Reading a nanobody interface on an actinomycete flavin reductase

The target is a flavin reductase from Actinomycetes, an enzyme of the family that uses a nicotinamide cofactor to reduce flavins; the sequence here may be one domain of it. The binder is a nanobody, a single antibody domain with three variable loops (CDR1 to CDR3) on a conserved framework. Everything below is computed, not measured: the structures are models, and each verdict on binding is a prediction drawn from a score of the modelled interface. Residues are numbered sequentially along each chain, not by an antibody scheme.

Target sequence: MFRRVVGRFATGVAIVTTVDDGVDHAMTVNAFTSVSLDPLLVMFCAERTARFHDTVLASGTWAVSVLPDGLRAASEHLATRGRPIAGQLDGYRVHRGPVTGAPVLSEALAAVECRTHAVHPAGDHSIVVGEVLSLDVPNPDAEPLIFHDGRYRRIAR

Starting nanobody: QVKLQESGGGLVQPGESLTLSCAVSVRISEIYTAGWYRQAPGKQREMVASINKKGSAIYLDSVKGRFTVSRDNTKNTVKLQMNSLKPEDTAIYYCNALALKGYYAQHYWGQGTQVTVSS

In the starting model, CDR3 lies along the target strand running from Arg115 to Pro121. Binder Ala105 pairs backbone to backbone with target Val119, while binder Leu98, Tyr103, Tyr104 and His107 contact Thr116, Pro121, His120 and His117 respectively. Target Arg115 is a polar hub, hydrogen-bonded by binder Thr33, Tyr37, Ser50 and Asn96. CDR2 covers the neighbouring surface: Asn52 bonds to the backbone of target Ser59, Lys54 forms salt bridges with Asp20 and Asp21, and Ile58 rests against Thr61, Val99 and Thr100. Framework Met47 touches Leu133. Each variant below is compared with the current lead, which at first is this starting design.

1. Variant S50K replaces a small polar CDR2 residue with a long, charged one. It is predicted to be severely damaging, and the starting design stays the current lead. Ser50 hydrogen-bonds to target Arg115 and sits against it; with Lys50, the model no longer places the binder with confidence. A likely reason is charge, since lysine brings a second positive group up to an arginine.

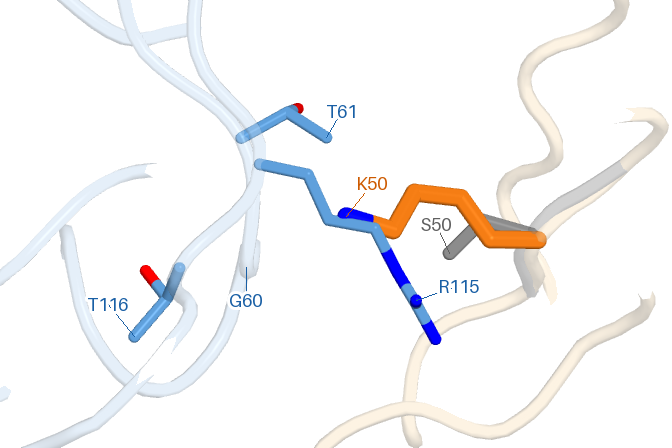
S50K in CDR2, laid onto the earlier design's pose, with the old side chain gray, the new one orange and target Gly60, Thr61, Arg115 and Thr116 blue. These views use one predicted model apiece and draw its polar contacts as dashes; a bond that most other predictions lack is treated as absent in the text.

2. Variant T33Q lengthens a polar side chain in CDR1. Predicted binding is essentially unchanged, so the replacement is not carried forward. Thr33 touches target Gly60 and hydrogen-bonds to Arg115. Gln33 keeps both contacts and adds a side-chain hydrogen bond to the backbone of Gly60. Elsewhere, binder Asn52 loses its packing against Ser59 and Lys54 its packing against Asp20, which may offset the gain.

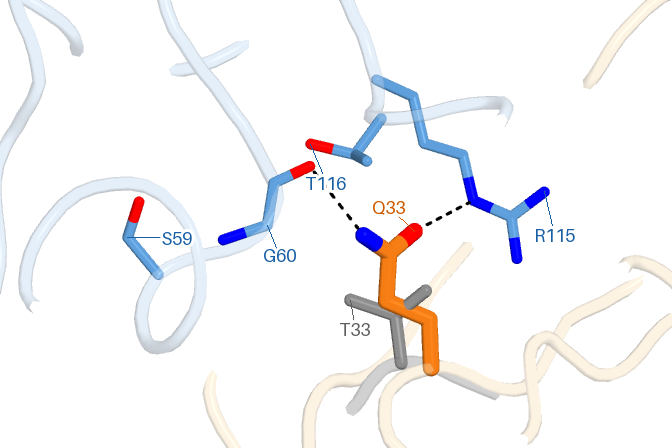
T33Q in CDR1, with target Ser59, Gly60, Arg115 and Thr116.

3. This variant combines I58T in CDR2 with Y104S and A105F in CDR3. It underperforms the current lead in silico by a wide margin, and the lead stands. Before the change, Ile58 covers target Thr61, Val99 and Thr100, Tyr104 lies against His120, and Ala105 pairs with the backbone of Val119. None of these contacts can be relied on afterwards, because the model finds no trustworthy placement. The three replacements arrive together, so the loss cannot be assigned to any one of them.

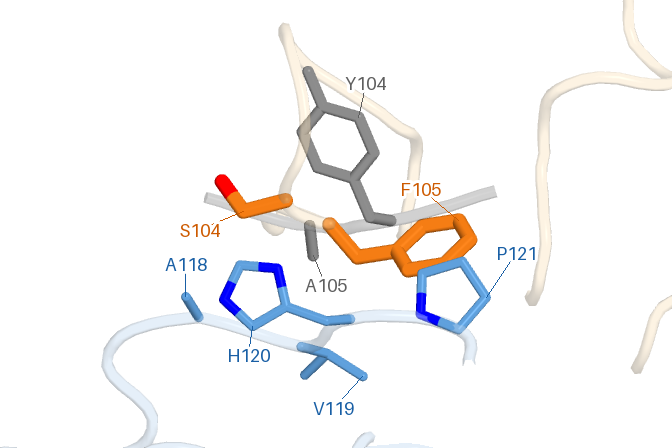
A105F and Y104S in CDR3, with target Ala118, Val119, His120 and Pro121.

4. Variant L98H puts an imidazole where CDR3 has an aliphatic side chain. By the score it is far inferior, and the current lead is kept. Leu98 packs against target Thr116, and the histidine variant has no dependable modelled pose. Histidine is more polar than leucine, which probably suits this packing position less well.

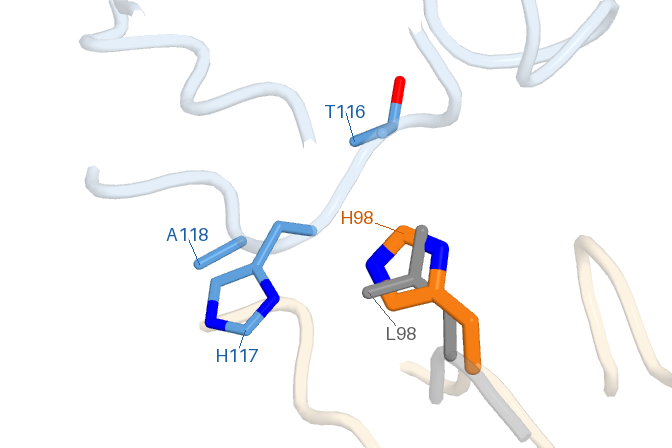
L98H in CDR3, with target Thr116, His117 and Ala118.

5. Here S50Y and K53W in CDR2 are joined by Y104E in CDR3. Predicted binding is drastically reduced, and nothing is carried forward. Ser50 gives up its place beside target Arg115, Lys53 had only grazed Ala58, and Tyr104 had packed against His120. The new complex is not modelled with confidence. Two bulky aromatics and an acid enter at once, and this variant alone cannot say which of them does the harm.

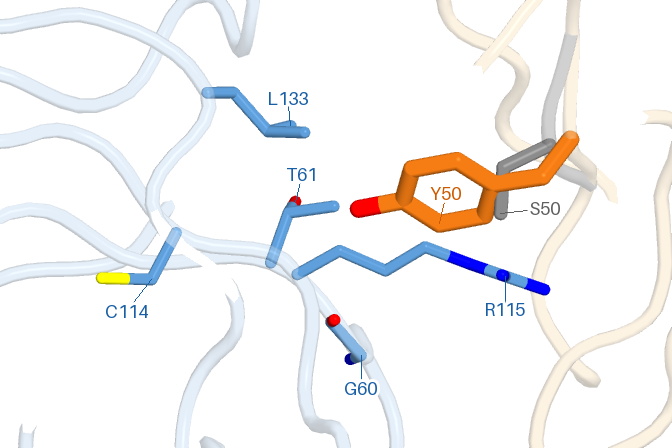
S50Y in CDR2, laid onto the earlier design's pose, with target Gly60, Thr61, Cys114, Arg115 and Leu133.

6. Variant K53Y tests an aromatic at the same CDR2 position, this time by itself. It is predicted to be very harmful, and the current lead does not change. Lys53 makes only marginal contact with target Ala58, so there is little to lose directly, yet confidence in the pose disappears. The listed contacts do not explain so large a drop.

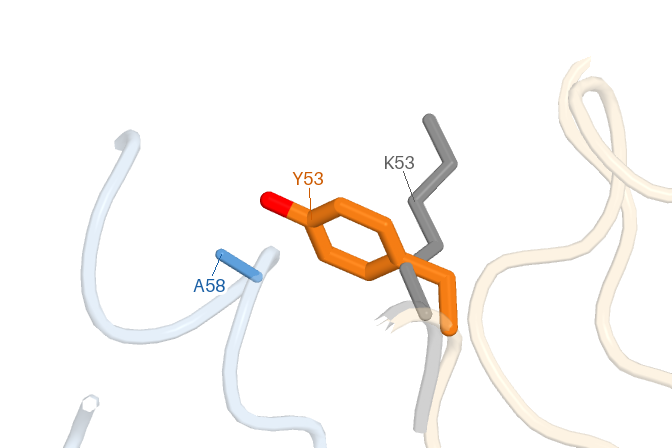
K53Y in CDR2, with target Ala58.

7. Variant Y104S trims a large aromatic in CDR3 to a small polar residue. It outperforms the starting design in silico and becomes the current lead. Tyr104 packs against target His120, whereas Ser104 makes only light contact with Val119, His120 and Pro121; binder Lys54 also loses its packing on Asp20. The contacts therefore do not account for the improvement. The result does suggest that Y104S was not what spoiled the earlier triple variant.

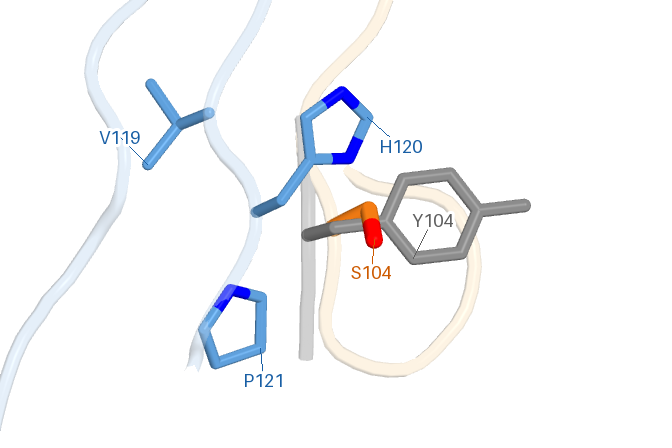
Y104S in CDR3, with target Val119, His120 and Pro121.

8. S50T in CDR2 is combined with L98F and Y103L in CDR3. The variant is far inferior by the score, and the current lead holds. At stake are the Ser50 hydrogen bond to target Arg115, the packing of Leu98 on Thr116 and that of Tyr103 on Pro121. The model offers no reliable arrangement to replace them. S50T and L98F both add bulk at contacting positions, but the responsibility remains shared among the three.

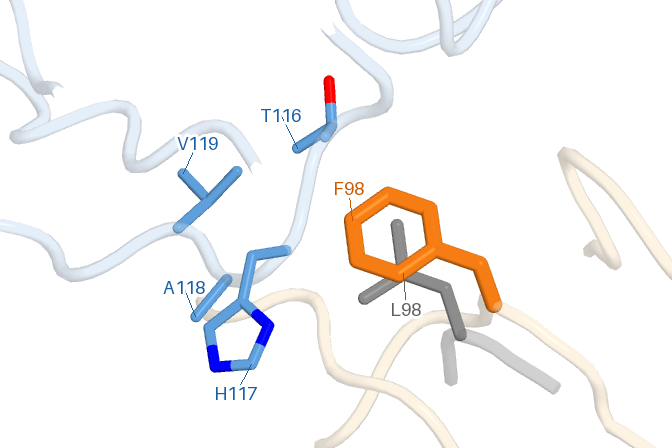
L98F in CDR3, with target Thr116, His117, Ala118 and Val119.

9. Variant N96Y exchanges a compact amide in CDR3 for a large aromatic. The change is predicted to be strongly damaging and is dropped. Asn96 hydrogen-bonds to target Arg115, and with Tyr96 the interface is no longer modelled with confidence. Tyrosine can also hydrogen-bond, so its size is the likelier problem.

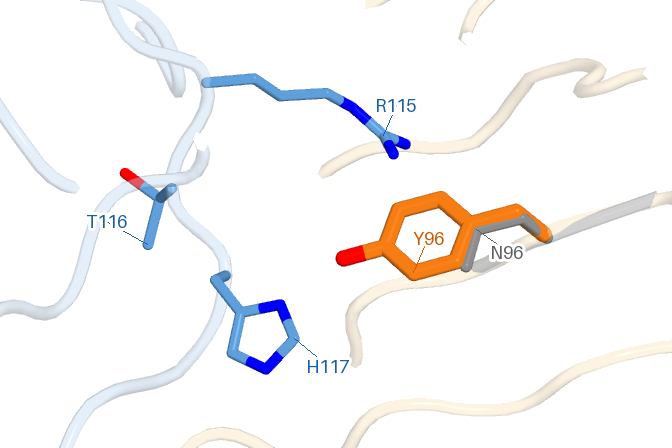
N96Y in CDR3, laid onto the earlier design's pose, with target Arg115, Thr116 and His117.

10. Variant I58V shortens an aliphatic side chain in CDR2. Predicted binding is reduced, though without the collapse seen in some other variants, and the current lead remains. Ile58 packs against target Thr61, Val99 and Thr100, while Val58 keeps only Thr100. Valine is still hydrophobic but smaller, so lost coverage is a reasonable explanation.

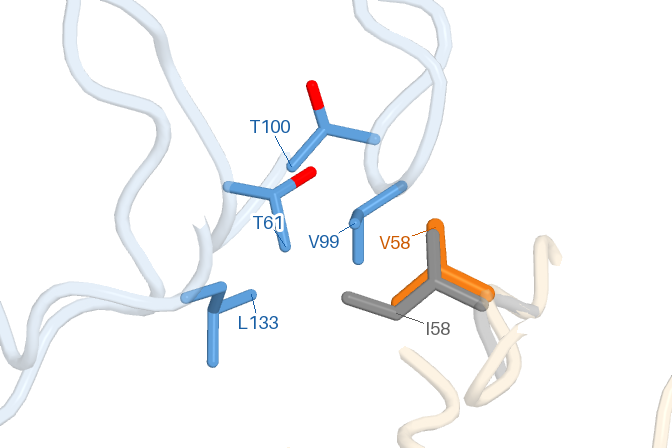
I58V in CDR2, with target Thr61, Val99, Thr100 and Leu133.

11. Variant K54S removes a positive charge from CDR2. It is predicted to be severely harmful, leaving the current lead in place. Lys54 holds salt bridges to target Asp20 and Asp21 and packs on Asp21; Ser54 merely brushes Asp21. Binder Ile58 also loses its contact with Thr61. Serine carries no charge with which to answer the two acids, which probably explains much of the loss.

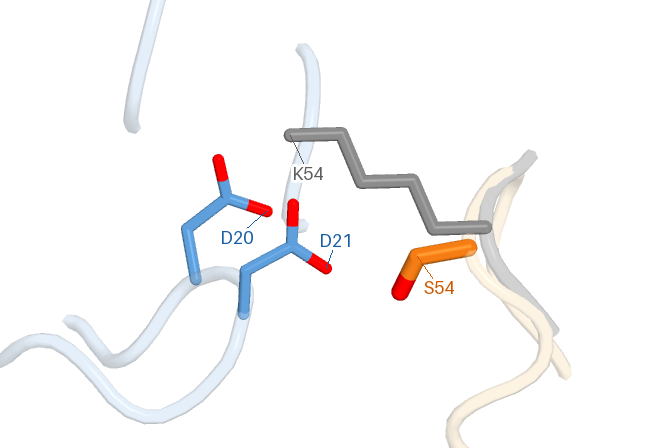
K54S in CDR2, with target Asp20 and Asp21.

12. Variant A105L enlarges a small hydrophobic residue in the middle of CDR3. It is far superior by the score and becomes the current lead. Ala105 packs on target Val119 and pairs with its backbone; Leu105 keeps both interactions and also reaches Leu57. Binder Gln106 now packs on His120, although Thr33 loses its hydrogen bond to Arg115 and Tyr103 its packing on Pro121. The added hydrophobic contact plausibly outweighs those losses.

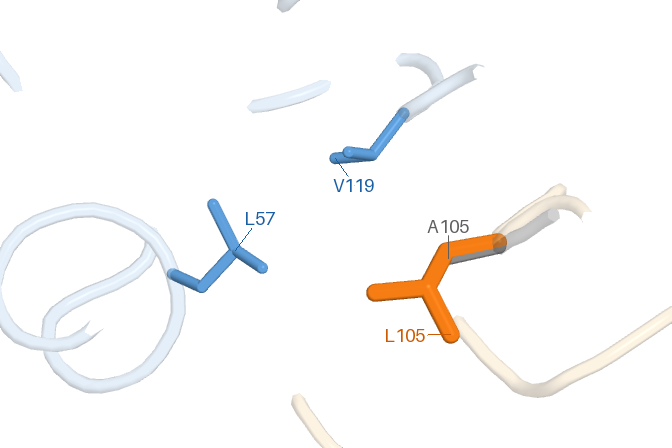
A105L in CDR3, with target Leu57 and Val119.

13. T33I in CDR1 comes together with S104P and Q106L in CDR3. The combination is predicted to be highly damaging, and the current lead survives. Some contacts actually increase: Ile33 packs on target Gly60, Arg115 and Thr116, where Thr33 had only light contact, and binder Tyr32 and Tyr103 gain packing on Leu57 and Pro121. Against this, Pro104 keeps the packing on His120 but loses the hydrogen bond made by Ser104, and Leu106 touches the strand only lightly. That lost bond may contribute, but the contacts do not settle the matter.

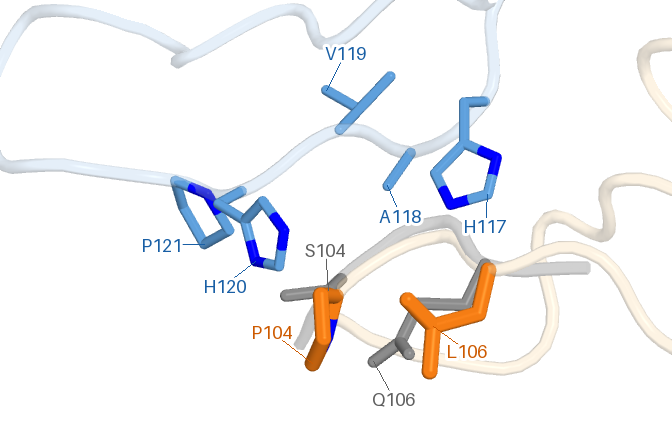
S104P and Q106L in CDR3, with target His117, Ala118, Val119, His120 and Pro121.

14. Variant Q106L takes one of those CDR3 replacements alone. It is predicted to be tolerated, scoring about level with the current lead, and it is not carried forward. Gln106 packs on target His120; Leu106 has only faint contact with His117, Ala118 and His120, while binder Tyr32 gains packing on Leu57. The exchange looks roughly balanced. By itself, then, Q106L does not account for the preceding triple variant's failure.

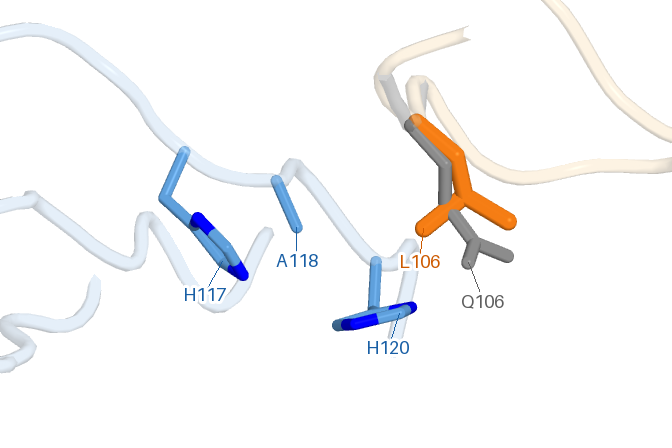
Q106L in CDR3, with target His117, Ala118 and His120.

15. T33L in CDR1 is combined with Y103I and H107N in CDR3. The trio is predicted to be advantageous and becomes the current lead. Leu33 packs on target Gly60, Arg115 and Thr116, and Ile103 packs on Pro121, where Thr33 and Tyr103 had made little contact. His107 had bonded to the backbone of Thr116 and packed on His117; Asn107 instead hydrogen-bonds to both the backbone and the side chain of His117. Fuller hydrophobic contact may help, but credit belongs to the set.

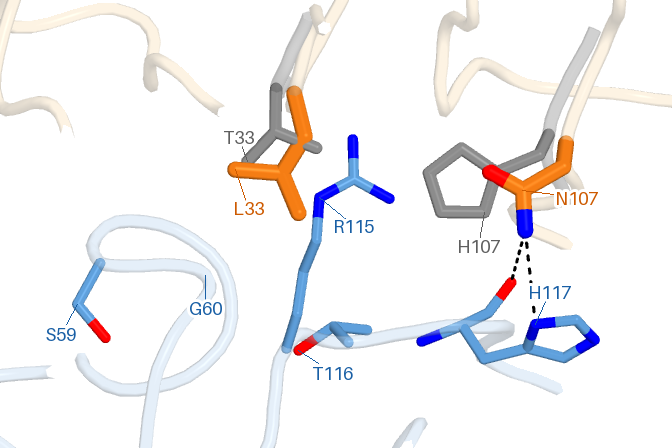
H107N in CDR3 and T33L in CDR1, with target Ser59, Gly60, Arg115, Thr116 and His117.

16. I58Q in CDR2 is tried with L98D and L105F in CDR3. The variant falls far below the current lead in silico and is not kept. It replaces the aliphatic contacts of Ile58 with target Thr61, Val99 and Thr100, of Leu98 with Thr116, and of Leu105 with Val119, and the model has no confident pose to show for it. Putting polar or charged groups at two packing positions is a plausible cause, but the individual effects cannot be separated.

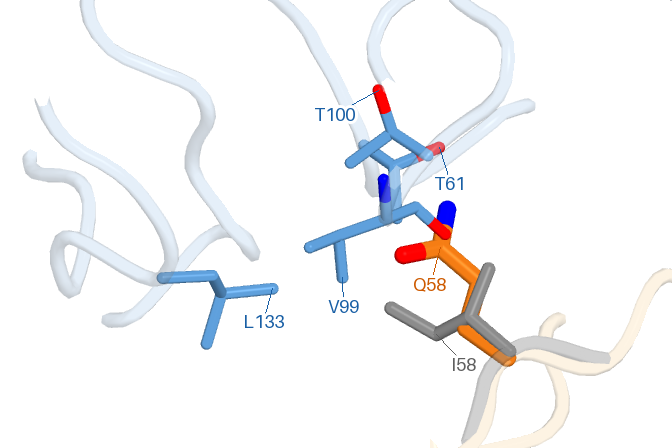
I58Q in CDR2, laid onto the earlier design's pose, with target Thr61, Val99, Thr100 and Leu133.

17. Variant I103M swaps one hydrophobic side chain for another in CDR3. It is predicted to be harmless but no better than the current lead, which is retained. Ile103 and Met103 both pack on target Pro121, in keeping with the level result.

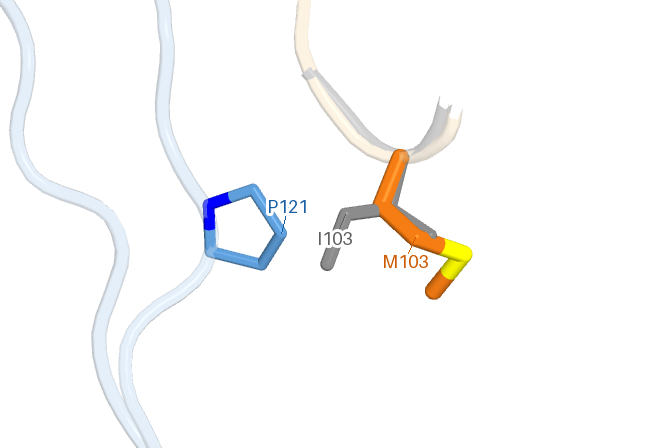
I103M in CDR3, with target Pro121.

The overall best is the lead reached with T33L, Y103I and H107N, which also carries Y104S and A105L. Its predicted binding is far better than that of the starting design, and its interface is modelled with confidence.

Final nanobody: QVKLQESGGGLVQPGESLTLSCAVSVRISEIYLAGWYRQAPGKQREMVASINKKGSAIYLDSVKGRFTVSRDNTKNTVKLQMNSLKPEDTAIYYCNALALKGISLQNYWGQGTQVTVSS

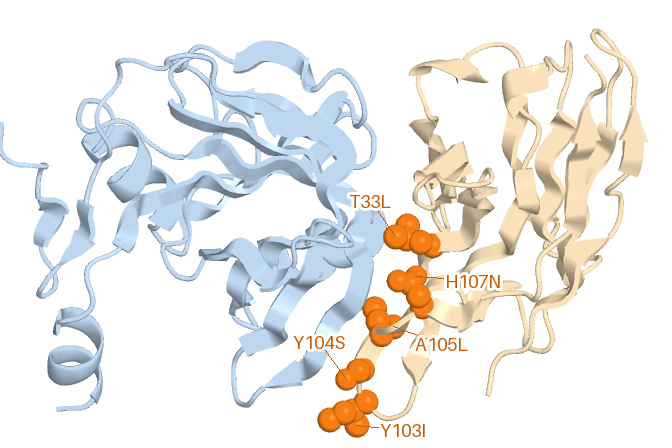
The whole final complex, with the target pale blue, the binder pale orange and the side chains that differ from the start shown as orange spheres.

What this target wants from a binder, as far as the predictions go, is a hydrophobic CDR3 centre framed by well-placed polar contacts. At position 105, leucine is favored over alanine, covering target Val119 while the backbone pairing is kept; phenylalanine appears there only in failed combinations. Position 98 favors leucine against Thr116: histidine alone is damaging, and phenylalanine and aspartate occur only in failed groups. Position 103 accepts isoleucine or methionine against Pro121.

Around target Arg115, the predictions favor keeping Ser50 and Asn96 compact and polar, and avoiding a positive charge at 50 or a bulky aromatic at 96. Tyr37 also bonds to Arg115 and was never varied. At position 33, threonine and glutamine score alike; leucine belongs to a successful trio and isoleucine to a failed one, so the value of a hydrophobic residue there is unproven.

In CDR2, Lys54 should stay to answer Asp20 and Asp21, and Ile58 should keep its full aliphatic size, since even valine costs something. An aromatic at position 53 is best avoided, although the contacts do not show why. At the end of CDR3, serine is preferred to tyrosine at 104, glutamine and leucine are equally acceptable at 106, and asparagine at 107 is promising but tested only in company. The broad lesson is to fill the hydrophobic contacts along the strand without crowding Arg115 or giving up the charge pairing at the two aspartates.